The target is a peptidase from Campylobacterales, or possibly one domain of it: MNENIITLEYVDVFDNDKQKNISFSKDLVNHNCIKSLFALLVDGESMQPLIKDKSVVIADLSKKQLEDDSIYIIYFENKMWIKKAKFSNDEFNFISINDNFKHLVYKQKDVHVVAKVVLTFTKL

The starting binder is a nanobody, numbered sequentially along its chain: QLQLVESGGGLVQAGGSMRLSCAASGSISGALIGWHRQAPGKQRELVAAIYGDRTNDDDSVKGRFTISRDNTKNTVYLQMNSLKVEDTAVYYCARPDPSASGKIYWGQGTQVTVSS

The two are predicted to dock like this:
């Protein structure tokens, strides 16, 4: 393996749950987070509209401190979601990017932050 | 259908240690697995997660809890040290649907009670 390449495994549920790989340059991420990265294949029906269906997202398990406008994997009401964090009135809330769902706001106290999304790979 | 079964809970004195086990009915290789807890009257919260050899723990348990796994036994462990009364909760292991479709598979839970 090239020393400047990260390779992560993910499950392809559209291909009989086969384990597959995605590889990319270490230059695309902070080197301090490499050991805490993982990859997920997005199923568009379960994910909110910022990230297209069948994209692979790269997320950092070590980054649970919230940043305004950053994207996070969260658990809410027995489901995993990808949402944007927004800071206002001295607190963070989680929102969808889709204009049709901007009214759905989840407070930080009601969700469990899992990881920060740092990259997406989308097939055109 | 993936099934998760927790074990190892019980009564322990403050300052003590306990190890929880989460046995999966199928492979945990390539899976994100988390330990969560729910104290009385509180929401369920993630306390530690593992993916491959990558781990993270919540600030509330930082340095006291260690998540690990044994892929040959399809089991994830939570080693809990320096236990405090506020660690009293039902502990659940959880695995998101591999497709990231949003569904989370939960175990039945195991009670941990920390007495002073």
């Amino acid at each position: 393996m090239n020393e400047n390449i990260i390779t992560l495994e993910y499950v392809d549920v559209f291909d009989n749950d086969k384990q597959k790989n995605i590889s990319f340059s270490k230059d695309l991420v902070n080197h301090n987070c490499i050991k805490s990265l993982f990859a997920l294949l997005v199923d568009g029906e379960s994910m909110q509209p910022l990230i297209k269906d069948k994209s692979v997202v790269i997320a950092d398990l070590s980054k649970k401190q919230l940043e305004d406008d950053s994207i996070y994997i969260i658990y809410f009401e027995n489901k995993m979601w990808i949402k944007k964090a927004k800071f206002s009135n001295d607190e963070f809330n989680f929102i969808s990017i889709n204009d049709n769902f901007k009214h759905l706001v989840y407070k930080q106290k009601d969700v469990h932050v899992v990881a920060k999304v740092v990259l997406t790979f989308t097939k055109l | 259908q993936l099934q998760l079964v927790e074990s190892g809970g019980g009564l322990v004195q403050a300052g003590g240690s306990m190890r929880l086990s989460c046995a999966a009915s199928g492979s945990i290789s390539g899976a994100l697995i988390g330990w969560h807890r729910q104290a009385p009257g509180k929401q369920r919260e993630l306390v530690a997660a593992i993916y491959g050899d990558r781990t993270n723990d919540d600030d509330s348990v930082k340095g006291r809890f260690t998540i690990s796994r044994d892929n040959t036994k399809n089991t994830v462990y939570l080693q809990m040290n320096s236990l405090k009364v506020e660690d009293t909760a039902v502990y659940y292991c959880a695995r998101p649907d591999p497709s990231a479709s949003g569904k989370i598979y939960w175990g039945q839970g195991t009670q941990v009670t920390v007495s002073s």

All structures and effects on binding described here come from computational prediction, not from experiment.

The first candidate changes serine 101 to asparagine in the binder's CDR3 loop, and the predicted effect on binding is strongly favorable. Serine rests against the target's Asp43, whereas asparagine meets Trp81 and forms a backbone-to-backbone hydrogen bond with Met80. Binder Ala100 gains a similar bond to target Leu41, suggesting that the loop sits better along the target's strands. Asn101 is carried forward.

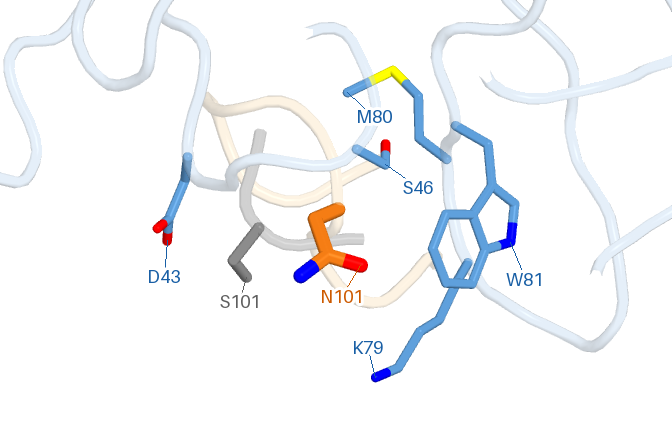
Serine 101 to asparagine, with the old side chain gray, the new one orange, and target residues including Asp43, Met80 and Trp81 blue. Dashes in these pictures mark polar contacts in a single prediction; the description keeps to bonds found in a majority of the models.

With aspartate 58 to phenylalanine in CDR2, plus proline 98 to tyrosine, glycine 102 to tyrosine and isoleucine 104 to arginine in CDR3, the binder is predicted to fall far below the best design so far. The pose shifts, position 58 loses its salt bridge to target Lys64, and positions 102 and 104 let go of the target around Asn78 and Met80. No single change can be blamed.

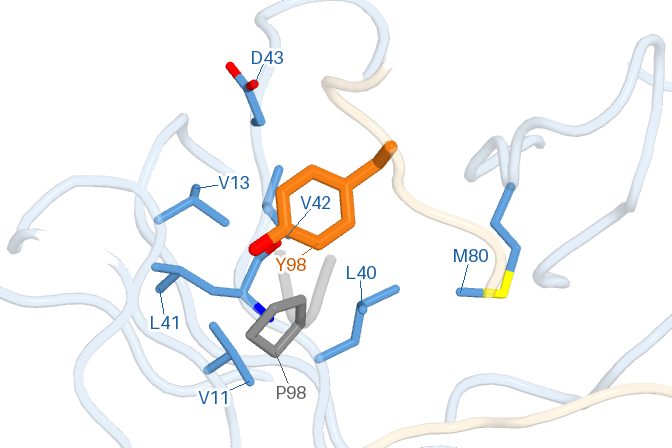
Proline 98 to tyrosine near target Val11, Val13 and Leu40, with the old binder overlaid on the new pose.

Isoleucine 104 to tryptophan, alone, is classed as greatly reducing predicted affinity. Isoleucine nestles against target Tyr75, Asn78, Lys79 and Met80. With tryptophan the binder cannot be placed reliably, perhaps because the double ring is too large for this spot.

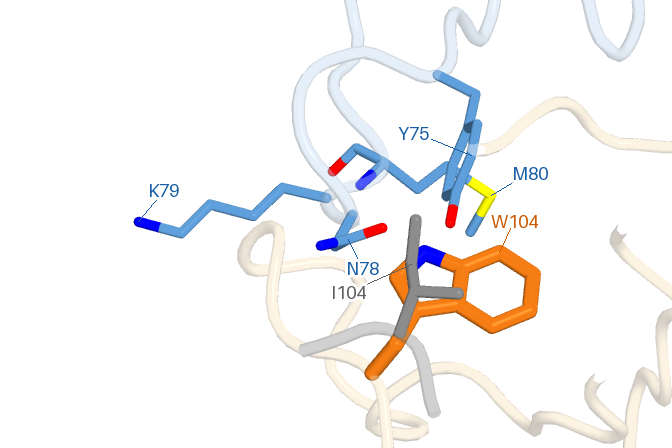
Isoleucine 104 to tryptophan beside target Tyr75, Asn78, Lys79 and Met80.

Changing glycine 30 to leucine in CDR1, arginine 54 to alanine in CDR2, and serine 99 to tyrosine and isoleucine 104 to leucine in CDR3 seems to help predicted binding. Leu30 covers target Glu9, Val11 and Gln19, a patch that glycine hardly reaches, and Tyr99 extends from target Val13 to Leu41 and Asp43. Ala54 trades arginine's contacts with target Leu8 and Ile34 for Ser36 and Leu61, while Leu104 preserves the hydrogen bonds to target Asn78. Burying more surface plausibly explains the gain, and all four changes are kept.

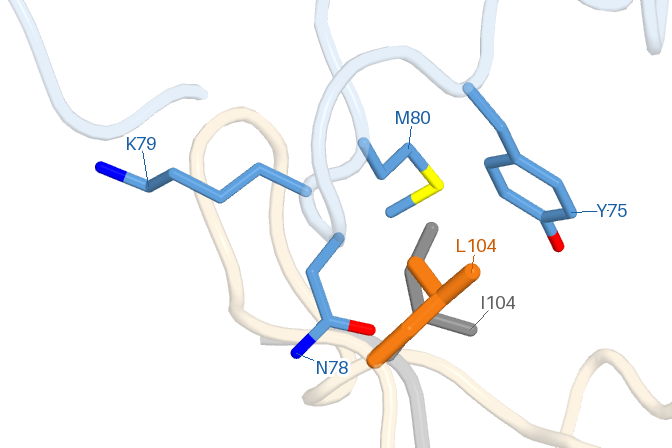
Isoleucine 104 to leucine beside target Tyr75, Asn78 and Lys79.

For tyrosine 51 to serine and threonine 55 to valine in CDR2, with alanine 100 to tyrosine and glycine 102 to valine, the prediction is strongly unfavorable. Ser51 loses the hydrogen bond to the backbone of target Glu9. Tyr100 gives up alanine's backbone bond to target Leu41 and its fit against Val42 and Ile82. Val102 still pairs with target Met80 and position 55 stays peripheral, so 51 and 100 are the likelier causes.

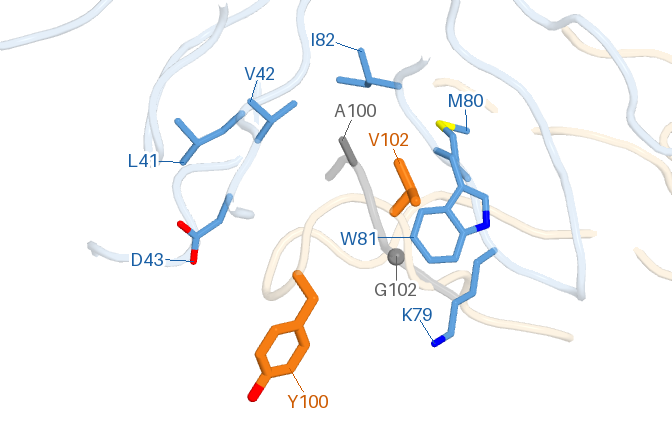
Glycine 102 to valine and alanine 100 to tyrosine near target Leu41, Met80 and Trp81.

With only tyrosine 51 to valine in place, the binder is expected to underperform the best design so far. Valine still touches target Phe38 but has no hydroxyl to offer the Glu9 backbone. Tyrosine's reach and polar tip probably both matter.

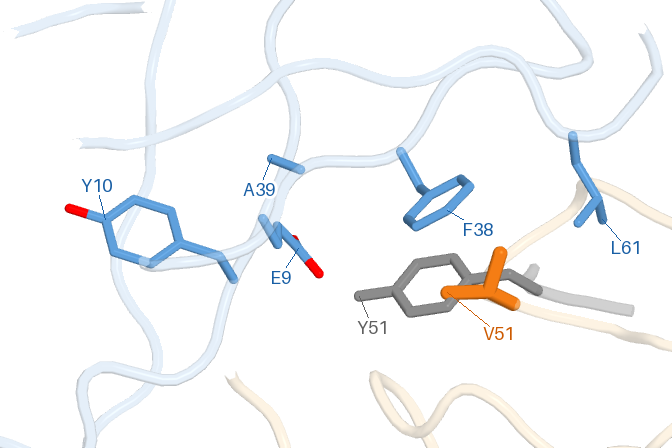
Tyrosine 51 to valine near target Glu9 and Phe38.

Proline 96 to glycine, in CDR3, is computed to reduce affinity. The proline ring lies against target Tyr75 and Met80, while glycine makes no lasting contact. The change removes a hydrophobic surface and may also loosen the loop.

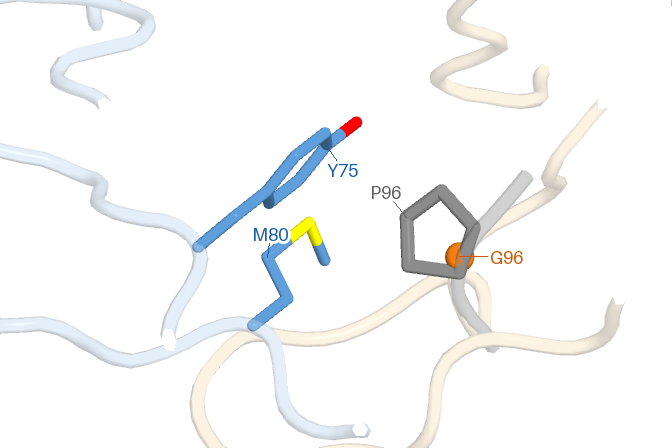
Proline 96 to glycine beside target Tyr75 and Met80.

Together, asparagine 56 to valine, proline 98 to tryptophan, alanine 100 to arginine and asparagine 101 to threonine seem to hurt modelled binding badly. Val56, in CDR2, cannot reproduce asparagine's hydrogen bonds to the target backbone at Leu61 and Val114. The changed CDR3 residues only graze the target, and their backbone pairing with its Leu41 and Met80 disappears.

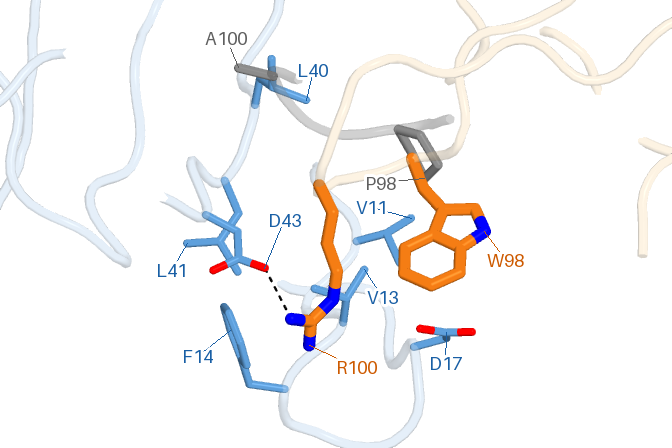
Proline 98 to tryptophan and alanine 100 to arginine near target Val13, Leu40 and Asp43.

A candidate with leucine 30 to arginine, tyrosine 99 to isoleucine, asparagine 101 to methionine and glycine 102 to tyrosine is classed as sharply lowering predicted affinity. Arg30 gains a salt bridge to target Glu9. However, Ile99 retains only target Val13, Met101 loses the hydrogen bonds to target Asp43 and Met80, and binder Ala100 unpairs from target Leu41. The new charge pair apparently cannot offset a loosened CDR3.

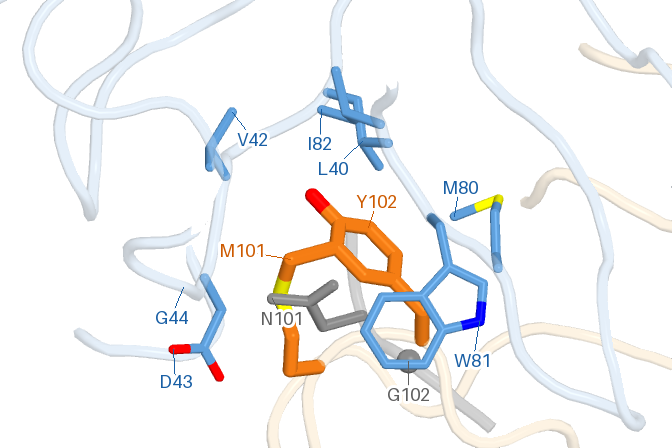
Asparagine 101 to methionine and glycine 102 to tyrosine near target Asp43, Met80 and Trp81.

Aspartate 53 to serine, aspartate 57 to serine, aspartate 97 to asparagine and leucine 104 to isoleucine are evaluated together, and the computed call is strongly unfavorable. The clearest loss is in CDR2, where Asp57 had a salt bridge and a hydrogen bond to target Lys64. Binder positions 53 and 97 remain marginal and Ile104 keeps leucine's partners, so the contacts do not fully explain such a large drop.

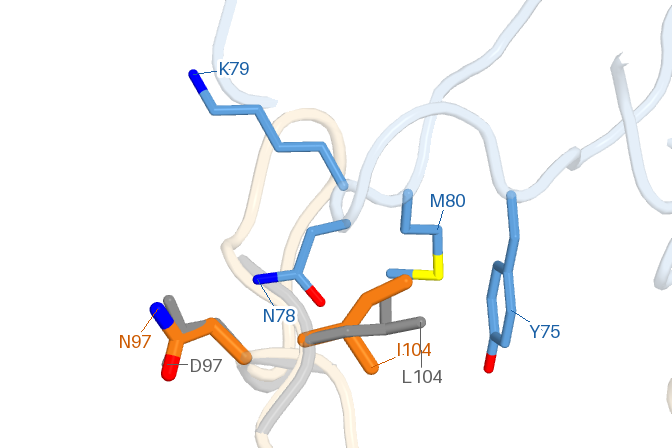
Leucine 104 to isoleucine and aspartate 97 to asparagine near target Tyr75, Asn78 and Met80.

With leucine 30 to valine, alanine 54 to tyrosine, asparagine 56 to isoleucine and leucine 104 to glutamine, the binder is predicted to trail the best design so far by a wide margin. The pose moves, and Tyr54 takes over the bond to the backbone of target Leu61 from position 56. Gln104 keeps target Lys79 but loses Tyr75 and Asn78, suggesting that a polar side chain is a poor substitute here.

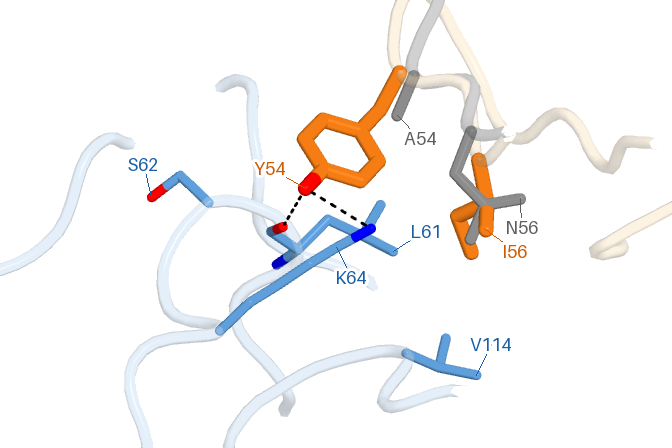
Alanine 54 to tyrosine and asparagine 56 to isoleucine near target Leu61, Ser62 and Val114, with the old binder overlaid on the new pose.

The combination of asparagine 56 to glycine, aspartate 57 to tyrosine, proline 98 to arginine and alanine 100 to valine is computed to enhance affinity. Val100 fits among the target's hydrophobic Leu40, Val42, Trp81 and Ile82, and its backbone now pairs with Asp43 as well as Leu41. Gly56 and Tyr57 give up their predecessors' polar bonds, and Arg98 keeps target Val11 but not Val13. Better filling at 100 may outweigh these losses, although no candidate isolates it. All four changes are carried forward.

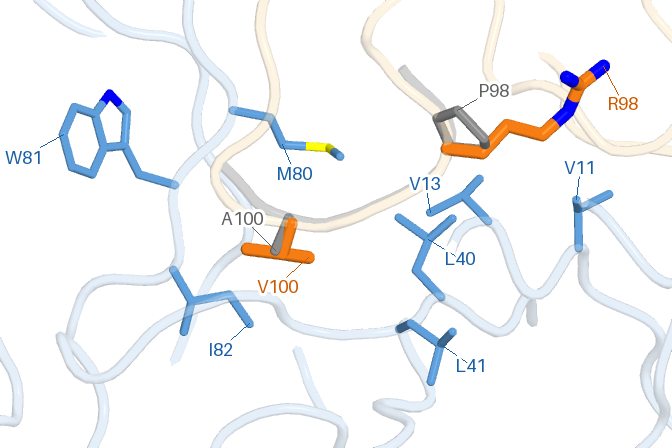
Alanine 100 to valine and proline 98 to arginine near target Val11, Leu40, Trp81 and Ile82.

Changing alanine 49 to tryptophan in CDR2 seems to hurt predicted binding severely. Tryptophan makes fuller contact with target Leu61, but binder Tyr51 loses a hydrogen bond to target Ala39, and binder Leu30 and His36 part from target Tyr10 and His112. The added bulk may push neighboring surfaces apart.

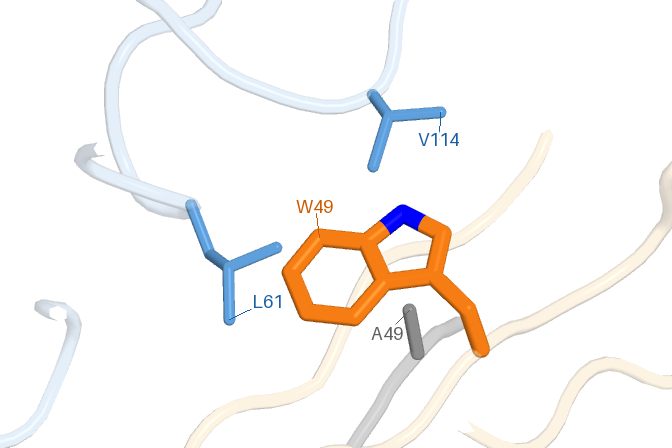
Alanine 49 to tryptophan beside target Leu61 and Val114.

For isoleucine 50 to phenylalanine, aspartate 53 to tyrosine, alanine 54 to valine and arginine 98 to tyrosine, the predicted effect is strongly unfavorable. Neither new CDR2 ring holds on to the target. Val54 adds target Leu37, Tyr98 keeps target Val11, and binder Tyr99 loses target Phe14. These modest differences leave the size of the drop unexplained.

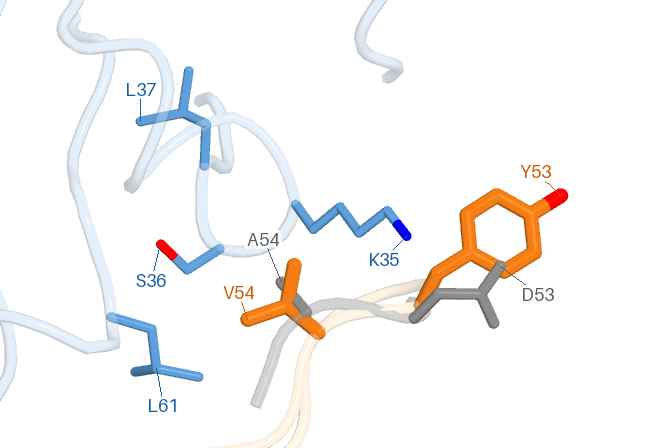
Alanine 54 to valine and aspartate 53 to tyrosine near target Lys35, Ser36 and Leu37.

Carrying leucine 30 to glutamine, leucine 32 to isoleucine, tyrosine 51 to leucine and threonine 55 to methionine, the binder is expected to do far worse than the best design so far. In CDR1, Gln30 retains only target Glu9, and Ile32 loses target Leu61. Leu51 touches target Phe38 but cannot bond to the Glu9 and Ala39 backbone, echoing the earlier replacements of this tyrosine.

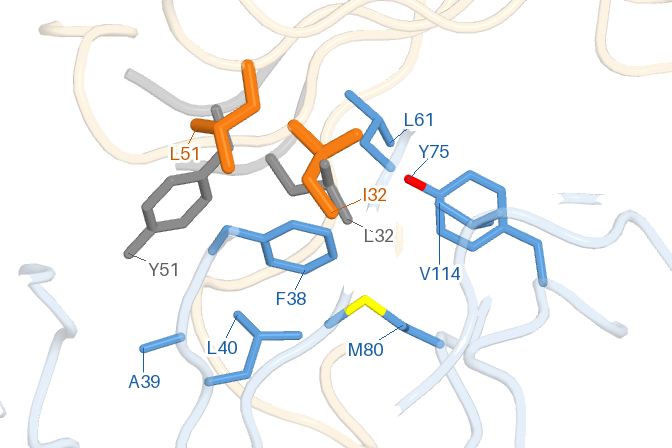
Tyrosine 51 to leucine and leucine 32 to isoleucine near target Phe38, Ala39 and Leu61.

Leucine 32 to phenylalanine, tyrosine 99 to isoleucine, glycine 102 to aspartate and leucine 104 to threonine are jointly classed as greatly reducing modelled affinity. Phe32 finds new hydrophobic partners but leaves target Phe38, and Ile99 exchanges tyrosine's broad footprint for target Leu40. Asp102 loses the backbone bond to target Met80, and Thr104 no longer lies against target Tyr75 or Lys79. Again, a weakened CDR3 is a plausible cause.

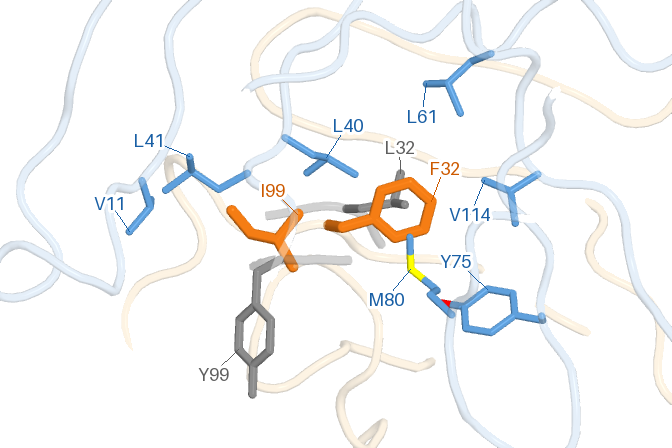
Tyrosine 99 to isoleucine and leucine 32 to phenylalanine near target Leu40, Leu61 and Tyr75.

Changing leucine 30 to tyrosine, leucine 32 to lysine, tyrosine 57 to tryptophan and valine 100 to tyrosine seems to do great harm to predicted binding. No reliable pose emerges, so only the old contacts offer clues. Lys32 would bring a charge to the target's nonpolar Phe38 and Leu61, and Tyr100 may overfill the space that valine occupies.

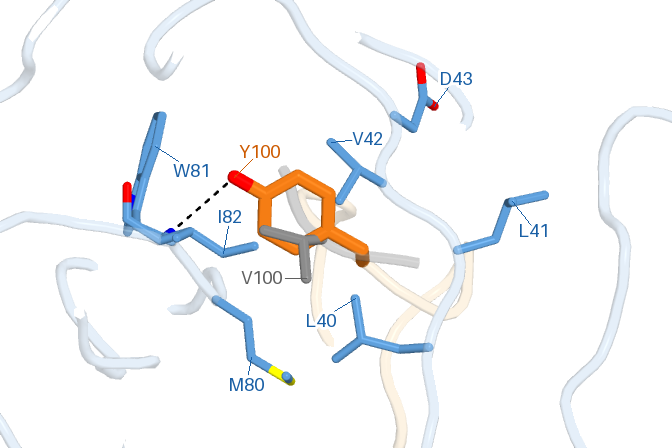
Valine 100 to tyrosine near target Leu40, Val42, Trp81 and Ile82.

The best design overall is the twelfth candidate, which carries Leu30, Ala54, Gly56, Tyr57, Arg98, Tyr99, Val100, Asn101 and Leu104 and is predicted to bind far better than the start: QLQLVESGGGLVQAGGSMRLSCAASGSISLALIGWHRQAPGKQRELVAAIYGDATGYDDSVKGRFTISRDNTKNTVYLQMNSLKVEDTAVYYCARPDRYVNGKLYWGQGTQVTVSS

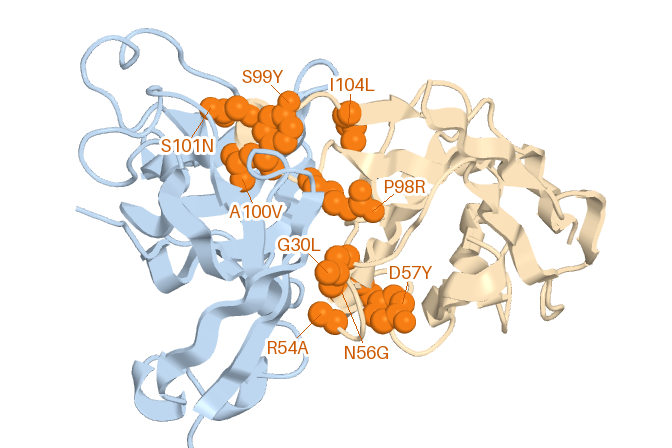
The final complex, with the target pale blue, the binder pale orange, and side chains that differ from the start as orange spheres.

Against this target, the predictions favor a CDR3 whose backbone pairs with target Leu41, Asp43, Asn78 and Met80. On the binder, single changes give the firmest support to asparagine at 101, proline at 96 and, in CDR2, tyrosine at 51, whose ring and hydroxyl both find partners. Grouped changes suggest a compact hydrophobic residue such as valine at 100, tyrosine at 99, and leucines at 30, 32 and 104, with glycine the safest choice at 102. The binder's framework residues His36, Arg44, Leu46 and Trp106 also touch the target but are never varied.

The predictions disfavor tryptophan at 49 or 104 and, less certainly, large side chains at 100 and polar or charged ones at 104. Above all, they discourage gaining an isolated salt bridge or hydrophobic contact at the expense of CDR3's backbone pairing.